Student: What is the target?

Tutor: A holin, or possibly one domain of it. The site is a largely hydrophobic helical surface, including target Phe13, Ile17, Phe25, Phe27 and Ile32. All structures and binding outcomes here are computed, not measured.

Student: The target sequence is MKMTDKTYDTLKFIAQIALPAAGTFYFALATIWGLPYGEQIVGTITAADAFLGALLGISTAQHNKEL

The starting minibinder, our first parent sequence, is SAFIRAAILGIIHMTRIIMKKLKKLVERGEKLEKTRRAVELAIADTNRMIDFVDPSDVDLINRLKELRRELREFLGETERAIAAQN

Here is the predicted structure of the unmutated complex.
């Protein structure tokens, strides 16, 4: 799969920074307000993030070869 | 990029806001185990941001390192509060 450098950088930021941070903020808010399912939601986001990271790993190897 | 830099600055700001609210829970002895977990997650997020940011952006890295120090201190406070209840 071939991606532009801008698209790759954006997806990398989302997978490595934005998604984990979103999960953390939800868990913290759930703690503050006593909401259920904090760990389950963090776990779901973590699993989705790991899947996205694996897809980016395949794209990273392809991207590096083109250098 | 300017967008990514702005997003990370926003995350730092929101993390500090949330930490203030969690500190009130710790002062009351409430939700200590969940607070510890939230702080651990925030430290991991901060470490990822430090690794992600261009090393030439010294100001942003320093802001992240300061946040990390604040979070580590709060983690210690939370753990001491947990020990005091046990």
């Amino acid at each position: 799969m071939k991606m532009t450098d801008k698209t790759y950088d954006t997806l990398k930021f989302i997978a490595q920074i934005a998604l984990p941070a979103a999960g953390t903020f939800y868990f913290a808010l759930a703690t503050i307000w006593g909401l259920p399912y904090g760990e389950q939601i963090v776990g779901t986001i973590t699993a989705a993030d790991a899947f996205l990271g694996a897809l980016l790993g395949i794209s990273t190897a392809q991207h590096n070869k083109e250098l | 990029s300017a967008f990514i830099r702005a997003a990370i600055l926003g995350i730092i700001h929101m993390t500090r806001i949330i930490m203030k609210k969690l500190k009130k829970l710790v002062e009351r002895g409430e939700k200590l185990e969940k607070t510890r977990r939230a702080v651990e997650l925030a430290i991991a997020d901060t470490n990822r941001m430090i690794d992600f940011v261009d090393p030439s952006d010294v100001d942003l890295i320093n802001r992240l390192k300061e946040l990390r120090r604040e979070l580590r201190e709060f983690l210690g406070e939370t753990e001491r509060a947990i020990a005091a209840q046990n």

In binder helix 2, Lys34 touches target Thr31, and Phe52 touches target Lys12, Phe13 and Ile17. Is Lys34→Tyr + Phe52→Thr stronger or weaker?

Tutor: Weaker, by prediction. Tyr34 adds target Phe27, but Thr52 keeps only Ile17. Losing the large ring may cost hydrophobic coverage.

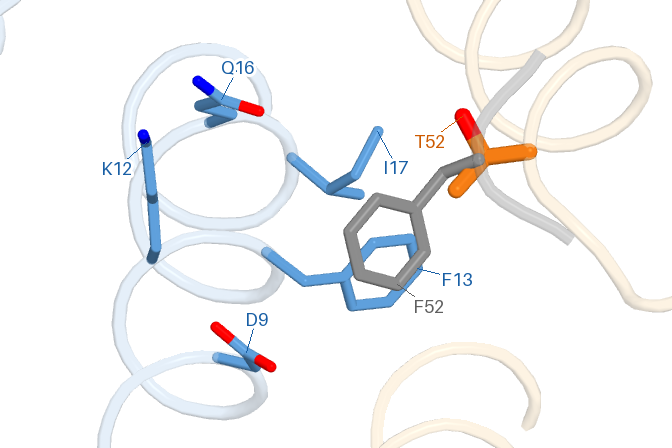
Phe52→Thr near target Lys12, Phe13 and Ile17, with the old side chain gray, the new one orange and target residues blue. In every panel, a dashed line is a polar contact in that particular model; only those that persist from model to model count as bonds in the text.

Student: Ile4, in binder helix 1, rests against target Phe13. Does Ile4→Tyr enhance binding?

Tutor: Yes, in the model. Tyrosine retains Phe13 and hydrogen-bonds to target Thr10, including its backbone, so a ring with a hydroxyl seems to suit this spot. This becomes the parent sequence.

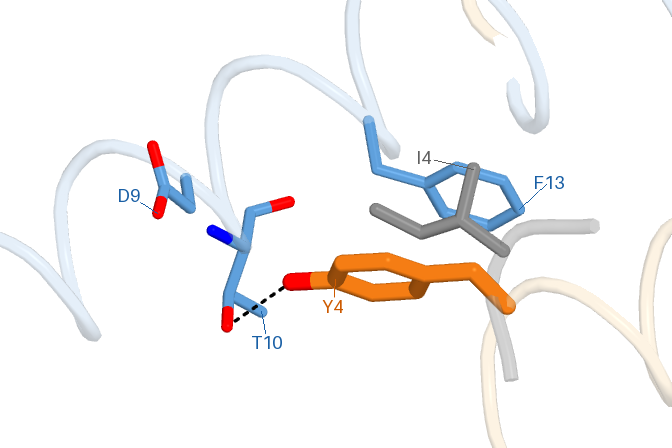
Ile4→Tyr near target Asp9, Thr10 and Phe13.

Student: Binder Ala38 contacts target Phe27 and Ala28, while binder Ala42 grazes target Thr24. Is Ala38→Ser + Ala42→Leu a worse binder?

Tutor: No, it is predicted to bind better, and both carry forward. Ser38 keeps alanine's partners, while Leu42 lies against Thr24 and Phe25, plausibly filling a gap. Binder Tyr4 also gains a hydrogen bond to target Asp9's backbone.

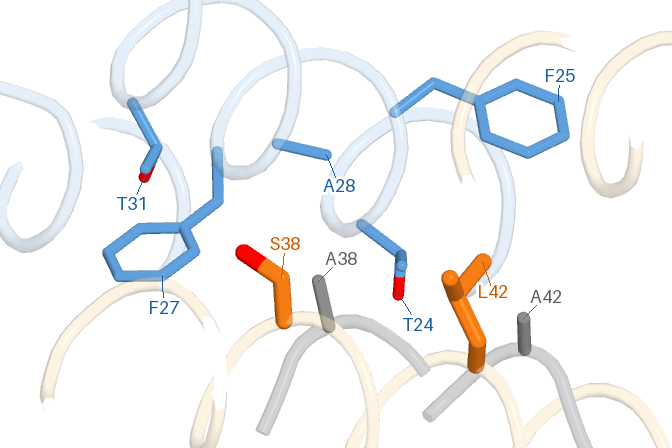
Ala38→Ser + Ala42→Leu near target Thr24, Phe25, Phe27 and Ala28.

Student: Binder Tyr4 bonds to Asp9 and Thr10; binder Arg37 touches Phe27 and forms a salt bridge with target Glu39. How would you rate Tyr4→Ile + Arg37→Leu?

Tutor: Harmful, by prediction. Both keep their phenylalanine neighbors, but these nonpolar side chains supply neither the hydrogen bonds nor the salt bridge, which probably explains the decline.

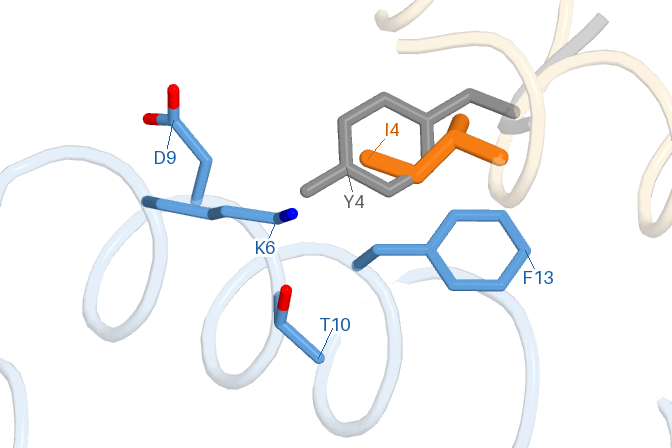
Tyr4→Ile near target Asp9, Thr10 and Phe13.

Student: Binder Lys34 now touches Phe27 and Thr31, and binder Leu42 touches Thr24 and Phe25. Does Lys34→Arg + Leu42→Phe reinforce the interaction?

Tutor: No, it is expected to undermine it. Arg34 adds a hydrogen bond to Thr31, but Phe42 trades Phe25 for Ala28, and binder Ile18 loses Ala28. The ring may fit awkwardly.

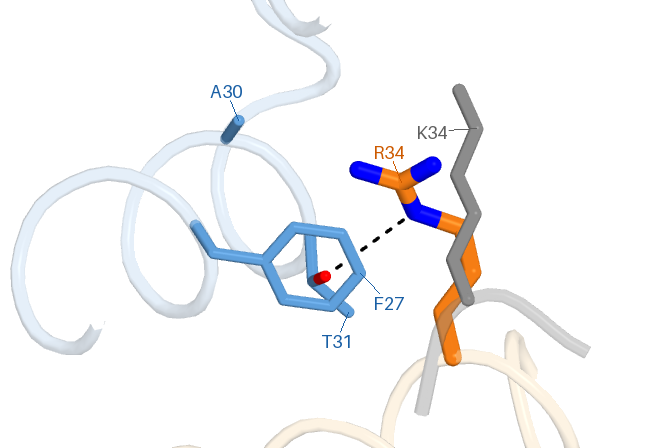
Lys34→Arg near target Phe27 and Thr31.

Student: And Lys34→Arg alone, replacing the lysine against Phe27 and Thr31: stronger or weaker?

Tutor: Predicted weaker. Arginine touches only Thr31 here, without the hydrogen bond. Its charge matches lysine's, so shape may be what matters.

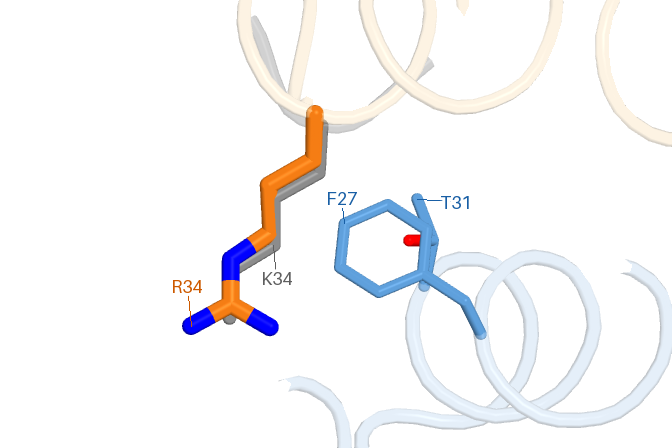
Lys34→Arg beside target Phe27 and Thr31.

Student: Binder Ser38 meets Phe27 and Ala28, and Leu42 meets Thr24 and Phe25. Is binding enhanced by Ser38→Leu + Leu42→Val?

Tutor: No, computed binding is diminished. Leu38 adds Thr24, but the shorter Val42 loses Phe25, and binder Ile11 loses target Ala21 and Phe25. The bulk seems better placed at 42 than at 38.

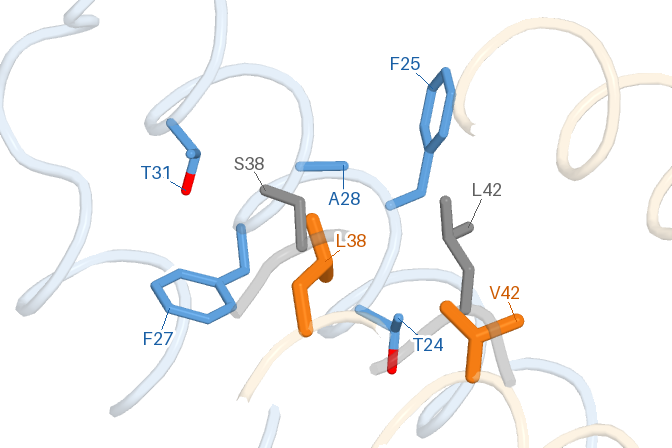
Ser38→Leu + Leu42→Val near target Thr24, Phe25, Phe27 and Ala28.

Student: Thr15, in binder helix 1, skims Phe25, and Lys34 lies against Phe27 and Thr31. Does Thr15→Leu + Lys34→Val bind worse?

Tutor: Yes, far worse in the prediction. Leu15 finds no lasting partner, Val34 loses Phe27, and binder Ile11, Lys31 and Ser38 also shed contacts. The pair may disturb how both helices sit.

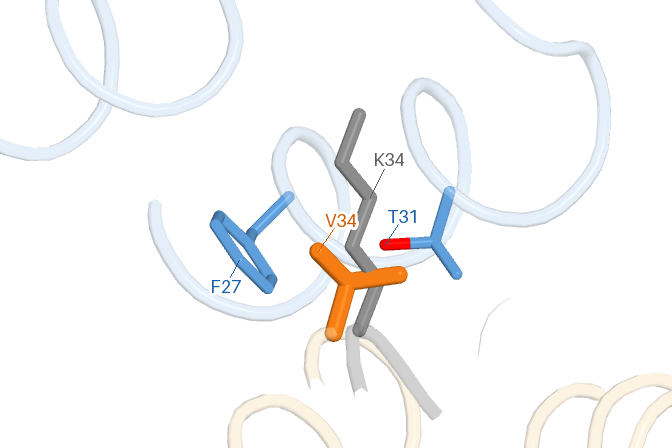
Lys34→Val near target Phe27 and Thr31.

Student: Binder Phe52 currently covers Phe13 and Ile17, with Lys34 still at Phe27 and Thr31. How does Lys34→Ile + Phe52→Val rate?

Tutor: Harmful, the model suggests. Ile34 keeps both partners, but Val52 loses Phe13, as threonine did, probably for lack of reach. Tyr4 also loses its bond to Asp9.

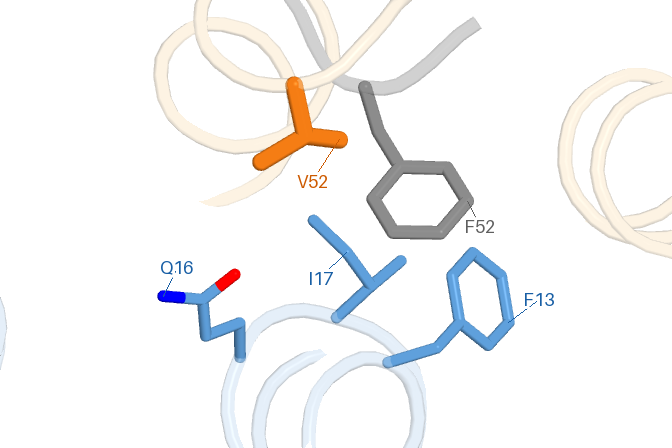
Phe52→Val near target Phe13 and Ile17.

Student: Binder Ile8 touches Phe13, and Ser38 touches Phe27 and Ala28. Would Ile8→Arg + Ser38→Val reinforce the interaction?

Tutor: No, predicted binding stays about the same, and the parent sequence stands. Arg8 only brushes Phe13 and Ile17, while Val38 keeps serine's partners. Elsewhere, binder Arg48 bonds to target Gln16's backbone and Phe52 trades Phe13 for Gln16, so gains and losses may cancel.

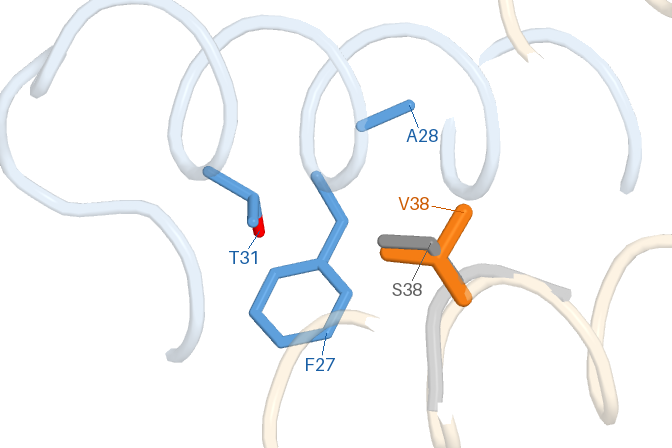
Ser38→Val near target Phe27, Ala28 and Thr31.

Student: Leu22, in binder helix 1, contacts target Ile32, and Phe52 contacts Phe13 and Ile17. Is Leu22→Arg + Phe52→Met stronger or weaker?

Tutor: Much weaker, as modelled. Arg22 hydrogen-bonds to Thr31 and the Ala28 backbone, and Met52 keeps its partners and adds Lys12. However, binder Leu25 loses Thr31 and Ile32. A charge may disrupt this hydrophobic cluster, though neither substitution is isolated.

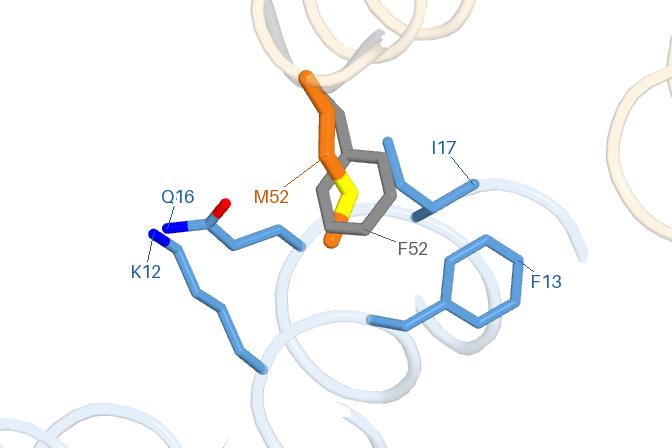
Phe52→Met near target Lys12, Phe13 and Ile17.

Student: Binder Asp45 hydrogen-bonds to Thr24, and Ser38 sits by Phe27 and Ala28. Does Ser38→Val + Asp45→Glu enhance binding?

Tutor: No, it lowers predicted binding. Val38 keeps the same neighbors, while Glu45 leaves Thr24 for target Pro20 and Ala21, bonding to the latter's backbone. Valine appeared in a neutral pair earlier, so suspicion falls on the longer acid.

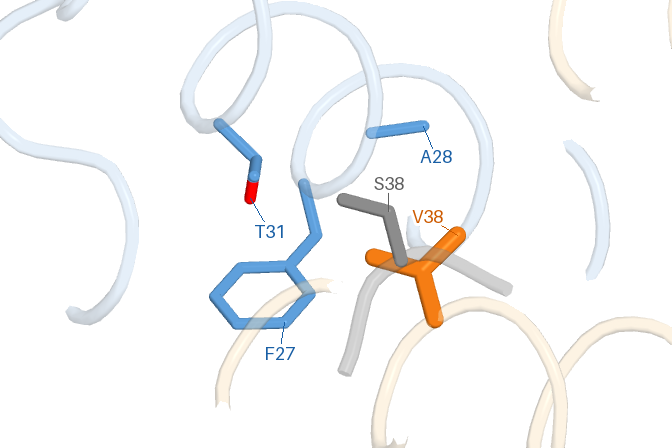
Ser38→Val beside target Phe27, Ala28 and Thr31.

Student: In binder helix 2, Leu41 touches Thr24 and Phe27, and Arg48 touches Pro20. Is Leu41→Phe + Arg48→Met a worse binder?

Tutor: No, its computed binding is better, and it becomes the parent sequence. Phe41 adds target Val42 and His63, Met48 meets target Gln16, Thr60 and Ala61, and Asp45 gains Pro20 and a hydrogen bond to His63. Engaging the target's C-terminal loop probably helps, with the credit going to the pair.

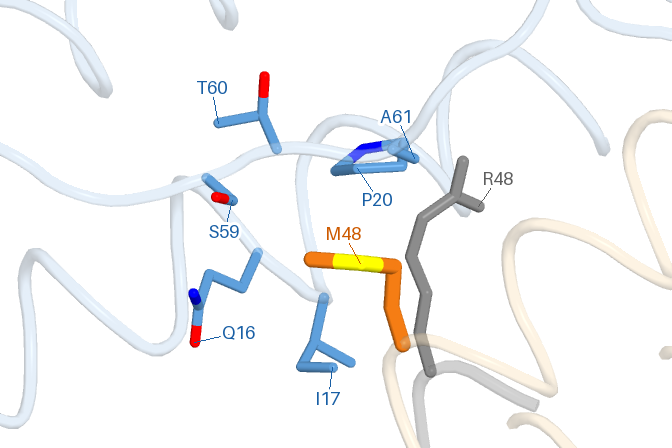
Arg48→Met near target Gln16, Pro20, Thr60 and Ala61.

Student: Binder Ile43 has no consistent target contact, while Asp45 touches Pro20 and bonds to Thr24 and His63. What is your rating of Ile43→Trp + Asp45→Ala?

Tutor: Very harmful, by prediction. Trp43 finds no steady partner either, and Ala45 cannot make aspartate's hydrogen bonds. Phe41 and Met48 lose the loop too, suggesting that Asp45 helps hold it.

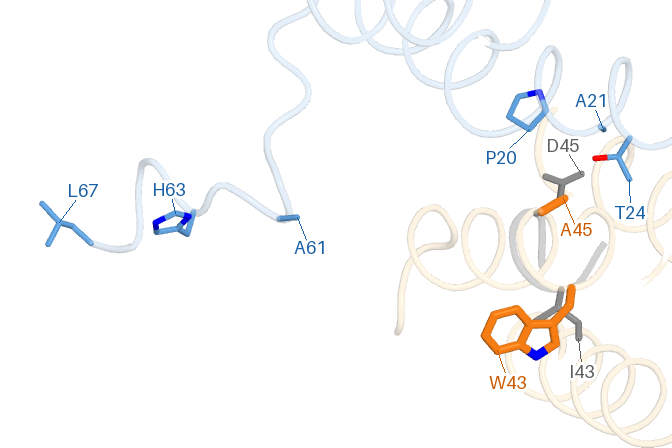
Ile43→Trp + Asp45→Ala near target Pro20, Thr24 and His63.

Student: Tyr4 touches Phe13 and bonds to Asp9 and Thr10, while Lys34 meets Phe27 and Thr31. Is the interaction reinforced by Tyr4→Ala + Lys34→Tyr?

Tutor: No, it is predicted to be badly undermined. Tyr34 keeps lysine's partners, but Ala4 retains only Phe13, probably giving up an anchor. Phe41 and Asp45 also lose His63, for reasons the contacts leave unclear.

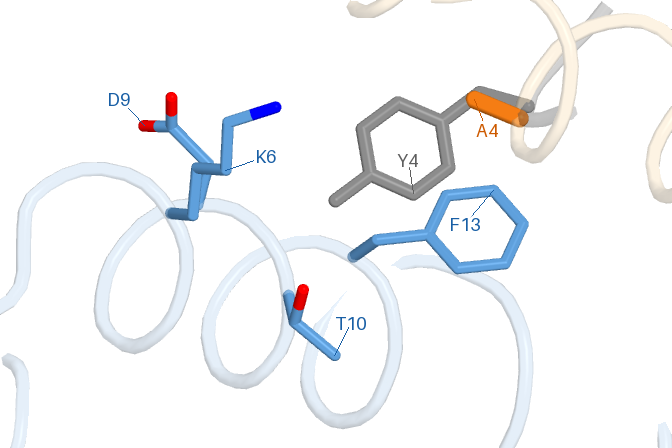
Tyr4→Ala near target Asp9, Thr10 and Phe13.

Student: Is Asp45→His stronger or weaker, given aspartate's bonds to Thr24 and His63?

Tutor: Far weaker in the model. His45 bonds instead to the backbone of Ile17 and Ala21, while Phe41 loses His63 and Met48 loses Ala61. Like glutamate and alanine, it lacks the Thr24 bond, which seems to need aspartate's short carboxylate.

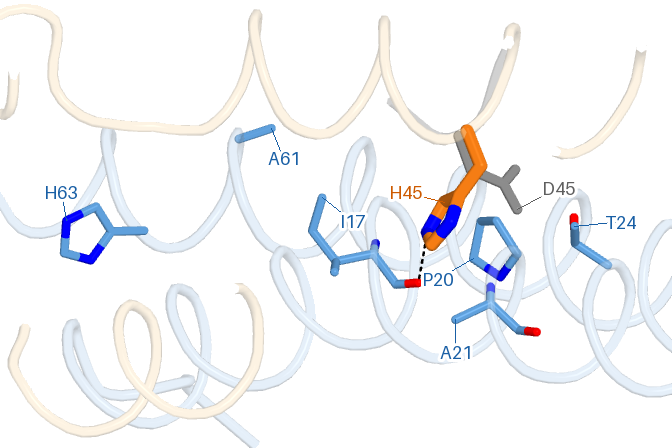
Asp45→His near target Ile17, Ala21, Thr24 and His63.

Student: Which design is best overall?

Tutor: The one carrying Ile4→Tyr + Ala38→Ser + Leu41→Phe + Ala42→Leu + Arg48→Met. It is predicted to bind far better than the start, with a confidently modelled interface. Its sequence is SAFYRAAILGIIHMTRIIMKKLKKLVERGEKLEKTRRSVEFLIADTNMMIDFVDPSDVDLINRLKELRRELREFLGETERAIAAQN

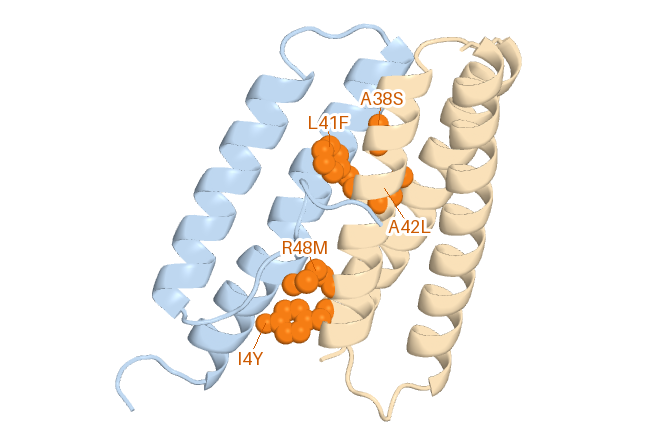
The final complex, with the target pale blue, the binder pale orange and side chains that differ from the start as orange spheres.

Student: What does this target want from a binder?

Tutor: The predictions favor broad hydrophobic coverage with well-placed polar anchors. Binder Ile11, Met14, Ile18 and Leu42 cover target Phe25, Leu22 and Leu25 cover Ile32, and Phe52 spans Phe13 and Ile17. Phe41 and Met48 extend the interface to the target's C-terminal loop. The anchors are binder Tyr4, bonded to Asp9 and Thr10, and Asp45, bonded to Thr24 and His63. Keep Lys34 against Phe27, Arg37 paired with Glu39, and a modest side chain at 38.

The clearest things to avoid are replacing Asp45 or Lys34 and removing Tyr4's hydrogen bonds. Paired substitutions also argue, less firmly, against shrinking 42 or 52, a ring at 42 and a charge at 22. New hydrogen bonds did not raise predicted binding when they came at the expense of neighboring hydrophobic contacts.